The target is an outer membrane protein beta-barrel domain-containing protein from Vibrionaceae.

Target sequence: MKKYLLALGLMMAVPFSAQASQAVGIFFGSPMSGIQYKHHDLRFSLGIDDFGLAFDKTFNLGSLTKDPGMNNLYTFVGAQYVDNKYNKLGVRGGIGFQVPVDSFEFYGEVGPTLYVVEDVDLELEGQLGFRIRF

Starting minibinder sequence: QSKAFKIILALLASFFLFAKLAKKKKHHHDDDDEEKVFEEFLDLFEDDPDAKEVVKSTLDIFKIVLKIAKN

Modelled complex:
Amino acid sequence: MKKYLLALGLMMAVPFSAQASQAVGIFFGSPMSGIQYKHHDLRFSLGIDDFGLAFDKTFNLGSLTKDPGMNNLYTFVGAQYVDNKYNKLGVRGGIGFQVPVDSFEFYGEVGPTLYVVEDVDLELEGQLGFRIRF
Amino acid sequence: QSKAFKIILALLASFFLFAKLAKKKKHHHDDDDEEKVFEEFLDLFEDDPDAKEVVKSTLDIFKIVLKIAKN
């Protein structure tokens, strides 16, 4: 009986560990730098040096292509607002690289951002960051 | 692996398509034409569900952003 309760508890803990964990972090780049929260494949960013917001969906290339050799690569797409002089609201996307080390995760990404508010402007932007998984 | 390359190209192509459509919209506004172009573009990826998923997410976000930006 005690053996089955421990096994059940462990099995319930395994699904939590198998799902993408939550993470908080910091990032530096263009058009903004700040703090970030990631939950599964969704990512929320808050620009601090200039006010900004981003919401992204990430796609792990290892999972999409069924090739574990690509598990460190991902694509992303998202919406972005940055309170700067010329470019405000846009759609962003691109490719990135992430390296998990224990509870830590380092990442870098690059890609286009299409700004659409005043003039249509396509910029190449990127960021580097660090997240702690919990 | 050509699958990863196709996904990346599909994403980039989506952004160039959006840039072209957004610039043309300054001269003539027609939401029905825009939706039709998006659906035709998405149909190009019927044979690749993974690329289609990435493109569809990009198109959905682009539609939302354009609606927020319009008057």
């Amino acid at each position: 009986m005690k053996k089955y309760l421990l096994a059940l508890g462990l099995m319930m803990a395994v699904p939590f560990s198998a799902q993408a964990s939550q993470a908080v972090g910091i990032f530096f780049g263009s058009p903004m730098s700040g703090i970030q929260y990631k939950h599964h494949d969704l990512r929320f960013s808050l620009g601090i040096d200039d006010f900004g917001l981003a919401f992204d969906k990430t796609f792990n290339l290892g999972s999409l292509t069924k090739d574990p050799g690509m598990n460190n690569l991902y694509t992303f797409v998202g919406a972005q607002y940055v309170d700067n002089k010329y470019n405000k609201l846009g759609v962003r996307g691109g490719i990135g690289f992430q390296v998990p080390v224990d509870s830590f995760e380092f990442y870098g990404e690059v890609g286009p951002t299409l700004y659409v508010v005043e003039d249509v402007d396509l910029e190449l932007e990127g960021q580097l960051g660090f997240r702690i998984r919990f | 692996q050509s699958k990863a390359f196709k996904i990346i190209l599909a994403l980039l192509a989506s952004f160039f398509l959006f840039a072209k459509l957004a610039k043309k919209k300054k001269h003539h506004h027609d939401d029905d034409d825009e939706e039709k172009v998006f659906e035709e573009f998405l149909d190009l990826f019927e044979d690749d569900p993974d690329a289609k998923e990435v493109v569809k997410s990009t198109l959905d976000i682009f539609k939302i952003v354009l609606k927020i930006a319009k008057n």

All structures and effects on binding described here come from computation, not experiment.

## Variant 1

What does Q1I/F15W/F18M do to binding? Nothing notable; predicted binding holds steady, and the starting design remains the incumbent.

In the binder's first helix, F15 lies against target V91, R92, G93, P112 and L114. The larger W15 reaches target V77 but gives up V91 and L114, while M18 picks up V91. Binder L11 and L12 lose their contacts, V54 gains target L64, and position 1 stays free. Gains and losses may cancel.

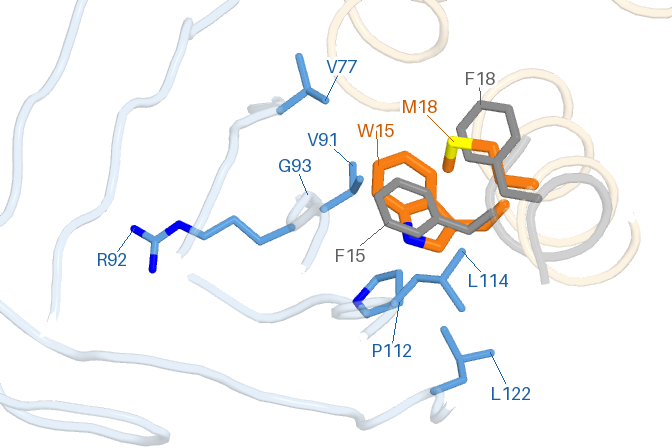
F15W/F18M near target V77, V91, G93, P112 and L114, with old side chains gray, new ones orange and target residues blue. In every panel, a dashed line is a polar contact in that particular model; the text follows the consensus of the predictions, so the two can differ.

## Variant 2

If K3R/A4R/V54I were built, would it beat the incumbent at binding the target? Probably not; it is predicted to fall far short.

In the incumbent, binder K3 rests on target T65, A4 on M70, and V54, in the third helix, on F59. The variant cannot be placed reliably on the target. A long, charged arginine may fit poorly where alanine meets methionine, but no replacement is tested alone.

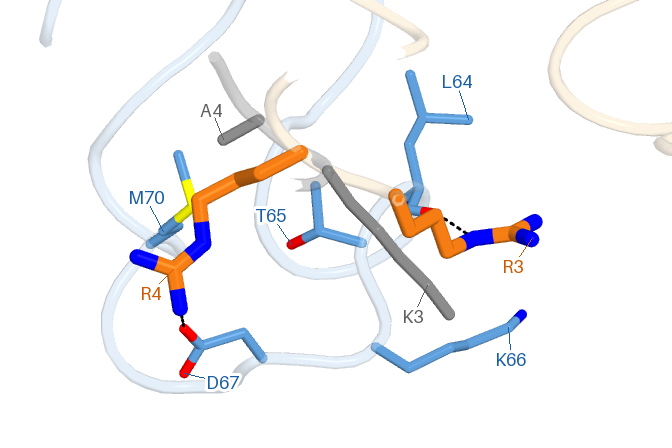
K3R/A4R beside target L64, T65, D67 and M70.

## Variant 3

L11G/K23L: keep or toss, binding-wise? Toss; predicted binding worsens sharply.

Binder L11 covers target G94, and K23 leans on V120. How the variant would sit is uncertain. A glycine in a target strand leaves room for a partner's side chain, so L11G plausibly leaves a gap, besides making the binder helix more flexible. K23L could also contribute.

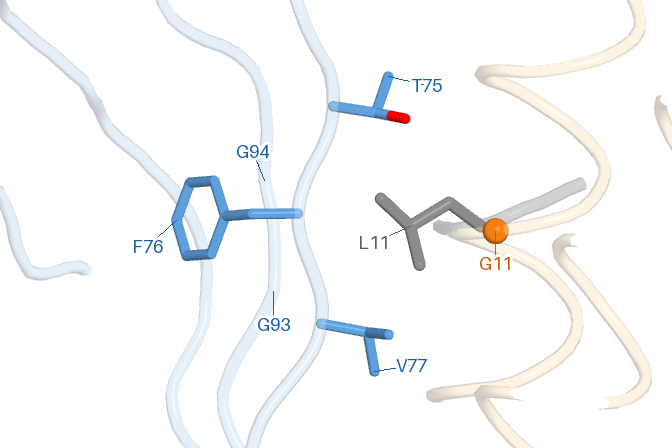
L11G facing target F76, V77, G93 and G94.

## Variant 4

What is the predicted effect of I8M/F16I/F18H on binding? Negative, and strongly so.

Binder I8 meets target I95, F16 meets L122, and F18 only grazes L114. No dependable complex emerges for the variant. Reshaping nonpolar contacts while adding a polar histidine may spoil the first helix's fit.

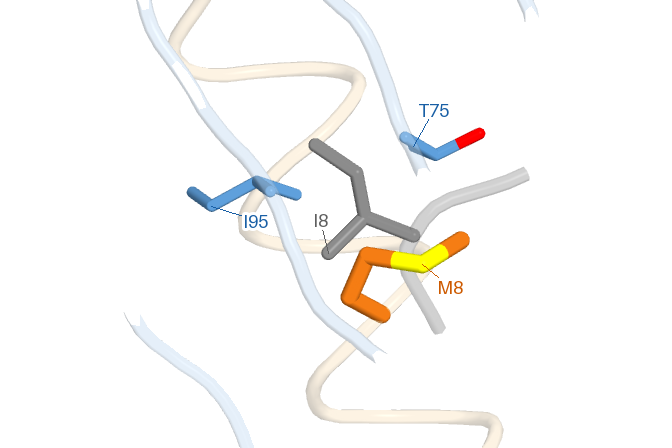
I8M near target T75 and I95, with the variant laid onto the earlier design's pose.

## Variant 5

What does F18L/V54I do to binding? It is predicted to strengthen binding, and this variant becomes the incumbent.

Binder L18 skims target L114 as F18 did, and I54 keeps V54's contact with target F59. Isoleucine's extra carbon may fit that aromatic ring more snugly. However, binder S57 and T58 loosen from target F59 and V77, so the contacts do not explain the gain, and neither replacement can take sole credit.

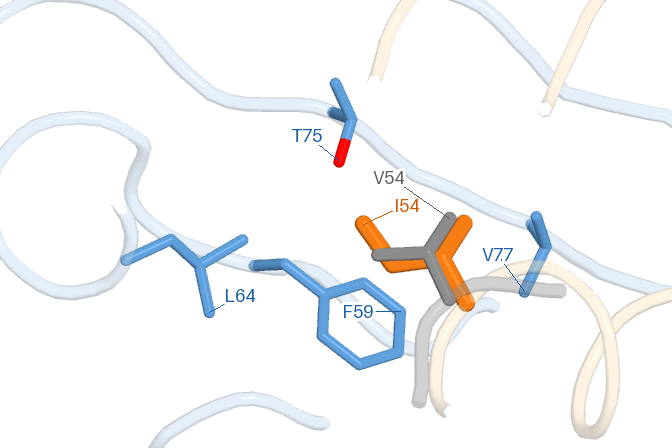
V54I among target F59, L64, T75 and V77.

## Variant 6

Would F15M/V65R/A69R, once made, outbind the incumbent? Probably not; it is expected to bind far more weakly.

The variant has no trustworthy position on the target. It removes the binder's F15 ring and puts arginine in place of V65, which nestles against target A79, L89, G90 and V91. Another arginine replaces A69, at the fringe of target L89, V116 and V117. These nonpolar surroundings probably offer little to offset burying a charge.

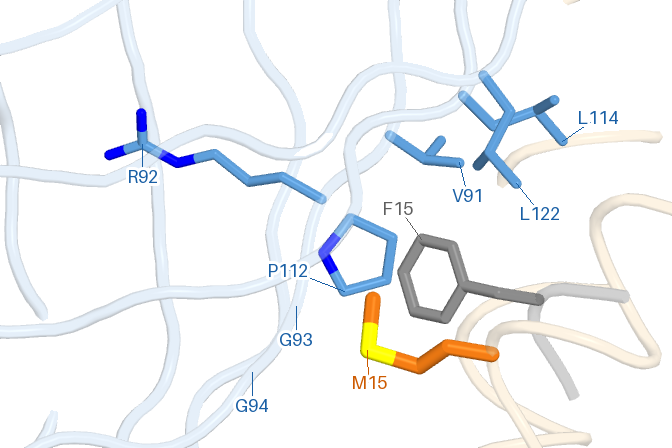
F15M over target V91, G93, P112 and L114.

## Variant 7

F15L/H28N: keep or toss for binding? Toss; modelled binding drops steeply.

Binder L15 retains target G93 and P112 but loses V91, R92 and L114. Position 28, in a binder loop, makes no lasting target contact before or after. The likelier cause is therefore F15L: leucine is hydrophobic, but seems too small to cover the patch that the flat ring spans.

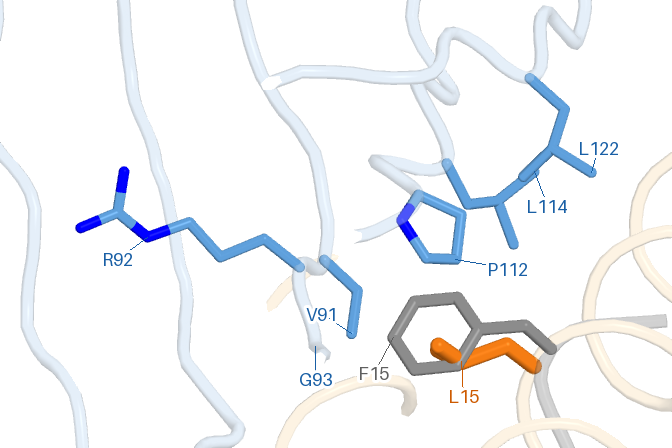
F15L against target V91, R92, G93, P112 and L114.

## Variant 8

How is K3I/F15Y expected to affect binding? Negatively, by a wide margin.

Binder I3 still touches target T65. Y15 keeps all of F15's partners and adds hydrogen bonds to the backbone of target R92 and G93, while binder I7 loses target L64. The contacts alone do not account for so large a drop. Perhaps burying the hydroxyl costs more than its hydrogen bonds repay.

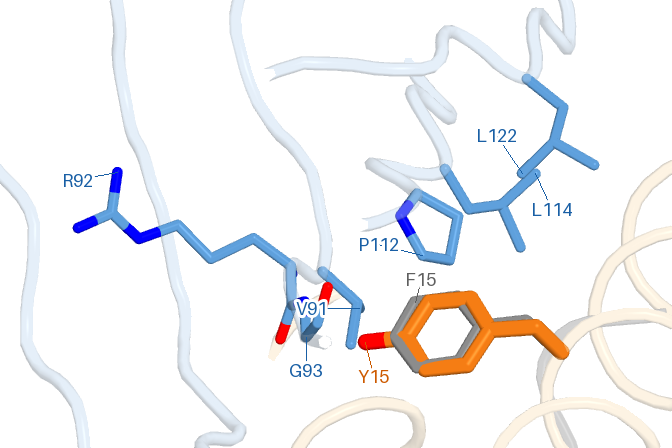
F15Y beside target V91, R92, G93, P112 and L114.

## Variant 9

What does K3I/I7T do to binding? It weakens predicted binding.

Binder I3 again preserves the contact with target T65. I7 sits against L61 and L64 in a target helix, but the smaller, polar T7 only brushes them, a plausible cause of the loss. K3I also appears in variant 8, whose steeper fall suggests that tyrosine at binder position 15 carries a cost of its own.

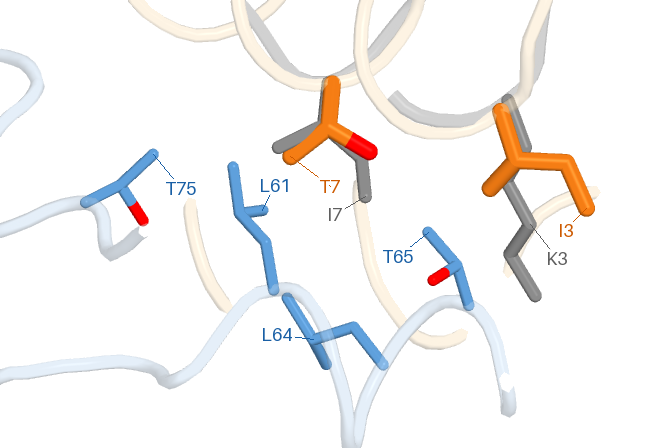
K3I/I7T alongside target L61, L64 and T65.

## Variant 10

Assuming A4V/L11K/E53D were built, would it bind better than the incumbent? Probably not; the prediction puts it far behind.

The variant's placement is unresolved. It adds bulk where binder A4 meets target M70, shortens E53 beside target F59, and puts a charge where L11 covers target G94. Lysine seems especially ill suited to that uncharged spot, though the effects cannot be separated.

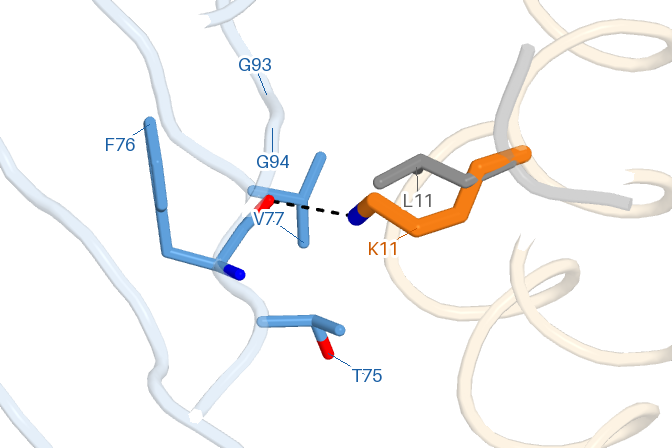
L11K opposite target F76, V77, G93 and G94.

## Variant 11

For binding, is K3I/L11F/L18R one to keep or toss? Toss; computed binding is much worse.

No convincing bound arrangement is found. Binder K3 loses its charge beside target T65, L11 becomes a bulky ring over target G94, and L18 becomes charged near target L114. The space over G94 may suit leucine's shape more than just any hydrophobic group, but the arginine could equally be responsible.

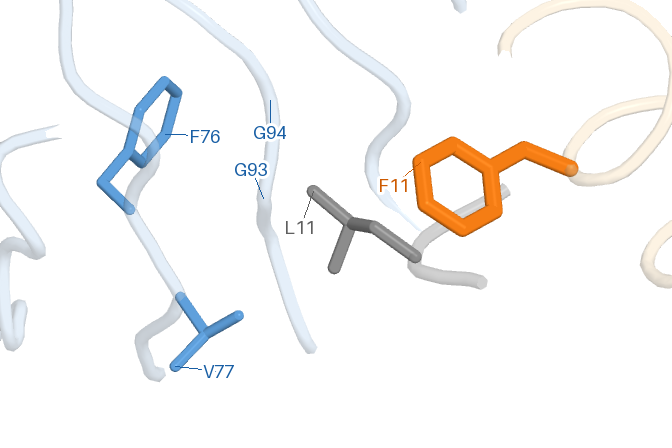
L11F near target V77, G93 and G94, with the variant laid onto the earlier design's pose.

## Variant 12

What verdict sums up the predicted effect of I7P/L12D on binding? Negative.

Binder P7 loses target L64 and hardly reaches L61. D12 makes no stable contact, whereas L12 lay against target P112. Both replacements remove nonpolar contact, and proline also interrupts helical hydrogen bonding, so the first helix probably presents a poorer surface.

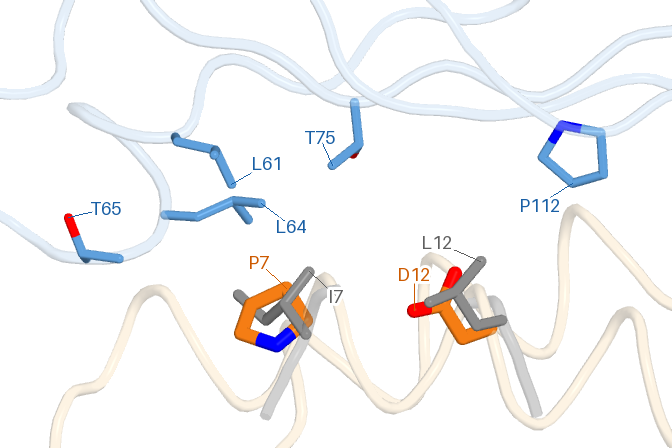
I7P/L12D with target L61, L64 and P112.

## Variant 13

What does F15L/I61T/F62I do to binding? It is predicted to weaken binding greatly.

Binder I61 spans target V77, G78, A79 and V91, while F62 shares target V91 and L114 with F15. Shrinking all three probably hollows out the center of the interface, and no reliable complex is obtained. Since F15L already accompanies a large loss in variant 7, the cost of the other replacements is unclear.

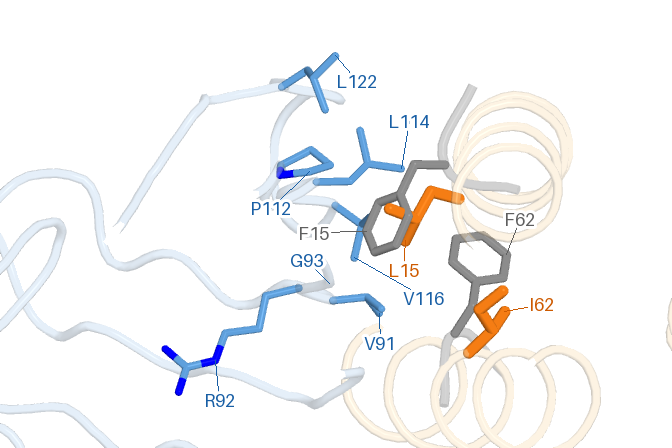
F15L/F62I around target V91, P112, L114 and V116.

## Variant 14

If Q1S/L17F/I64F were made, would it bind the target better than the incumbent? Most likely, yes, by prediction; it takes over as the incumbent.

None of the original binder residues holds a steady target contact. Now S1 lightly touches target M70 and F64 just reaches target A79, while F17 stays clear. These modest additions at the rim leave the central residues in place and may help, but they do not reveal which replacement matters.

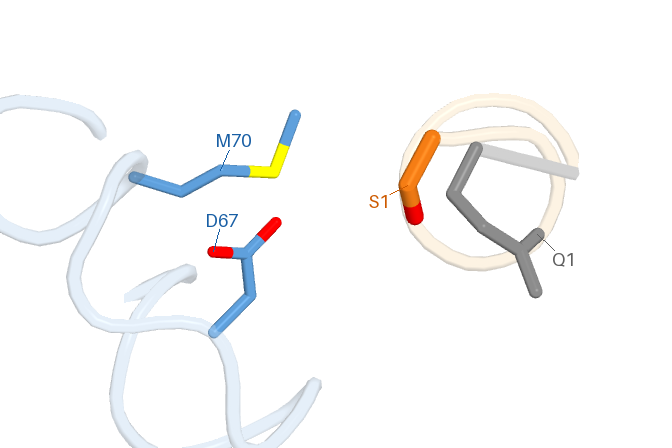
Q1S near target D67 and M70.

## Variant 15

H27K/I68L: keep or toss, as far as binding goes? Either. Predicted binding is about the same, so the incumbent stays.

Binder position 27 remains out of contact, and L68 meets target L89 just as I68 does. This spot near the end of the third helix appears to accept either of these similarly sized nonpolar side chains.

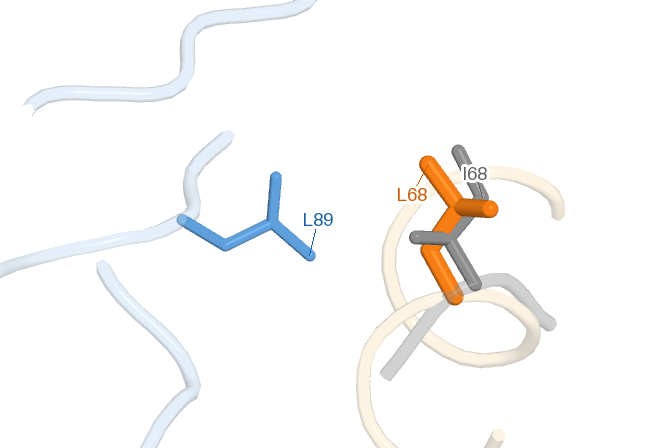
I68L next to target L89.

## Variant 16

What is the modelled effect of F15L/K67E/I68L on binding? Negative.

Binder L15 again keeps only target G93 and P112. Position 67 has no target partner with either charge, L68 retains target L89, and F64 settles more firmly on target A79. With I68L apparently tolerated in variant 15, the missing ring at position 15 is the leading suspect.

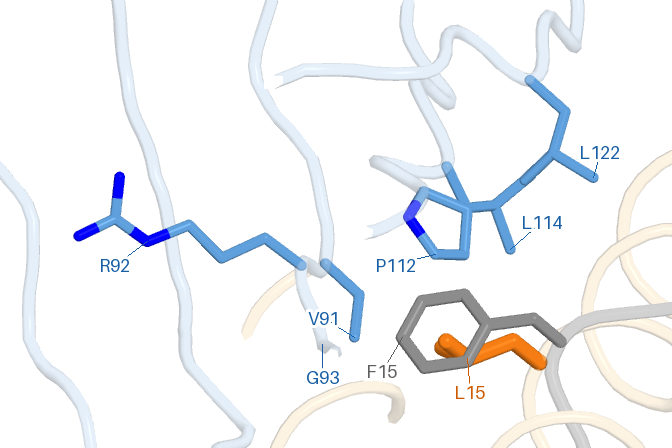
F15L facing target V91, R92, G93, P112 and L114.

## Variant 17

What does F15H/K26F/I68R do to binding? It weakens binding in the prediction.

Binder H15 hydrogen-bonds to the backbone of target V91 and touches P112 and L122, but abandons R92, G93 and L114; binder L11 picks up G93. K26 had a salt bridge to D119 and a hydrogen bond to the backbone of E118, both in a target loop. F26 trades these for nonpolar contact with target V116 and V120. Binder R68 scarcely reaches target L89. The new contacts apparently fail to repay these losses.

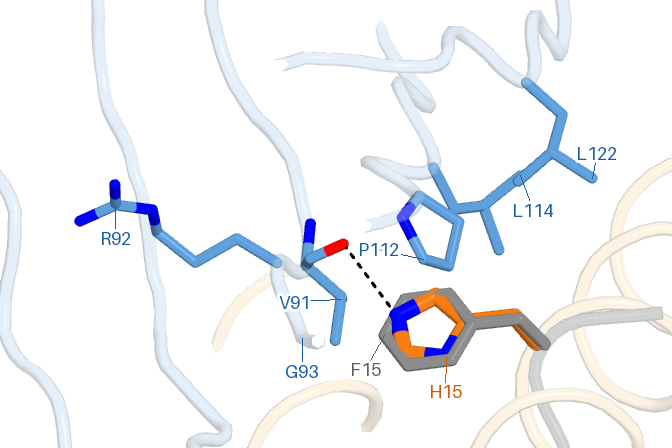
F15H among target V91, G93, P112, L114 and L122.

## Variant 18

Would L11V/T58Q, if built, surpass the incumbent at binding? Probably not; it is predicted to trail badly.

The shorter binder V11 nearly loses target G94. Q58 presses on target V77, where T58 only skirted V77 and V91. Valine may leave a gap, while glutamine brings a polar amide onto a nonpolar patch. Either could drive the loss.

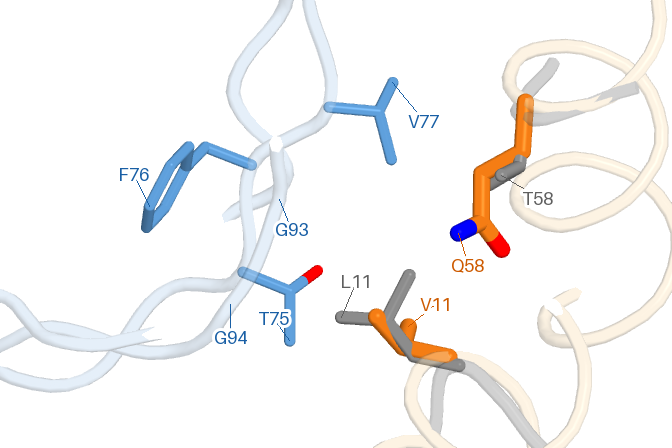
L11V/T58Q near target V77, G93 and G94.

## What the target wants

The best design overall is variant 14, which carries Q1S/L17F/F18L/V54I/I64F and is predicted to bind far better than the start.

Final sequence: SSKAFKIILALLASFFFLAKLAKKKKHHHDDDDEEKVFEEFLDLFEDDPDAKEIVKSTLDIFKFVLKIAKN

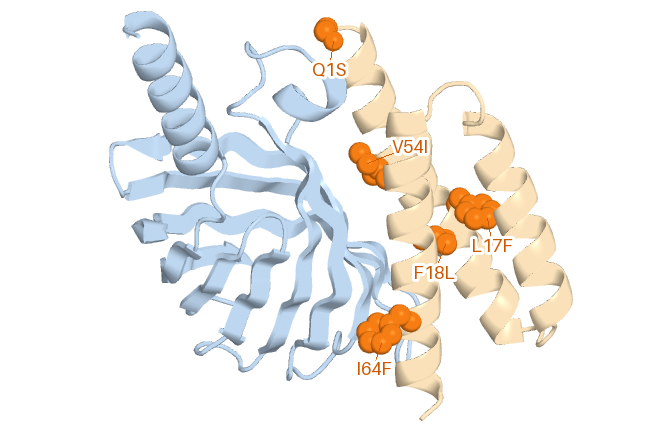
The final complex, with the target pale blue, the binder pale orange and side chains that differ from the start as orange spheres.

The predictions favor a largely nonpolar face, formed by the binder's first and third helices, laid across the target's glycine-rich strands. At its center, binder F15 covers target V91, R92, G93, P112 and L114. Only tryptophan stands in without a net loss, and then alongside other replacements. Binder L11 over target G94 also looks worth preserving: every variant that changes it fares far worse, though none changes it alone. Binder I7 supplies nonpolar bulk against target L61 and L64.

On the third helix, the modelled interface rests on hydrophobic side chains: I54 against target F59, I61 and F62 around V91, V65 against A79 and L89, and isoleucine or leucine at position 68 against L89. Charge finds a partner at the edge, where binder K26 pairs with target D119.

The predictions argue against shrinking the central side chains, putting proline or glycine in the first helix, or bringing polar groups onto the nonpolar face, even when they form hydrogen bonds. They favor keeping that center intact while making conservative replacements around it and exploring the rim.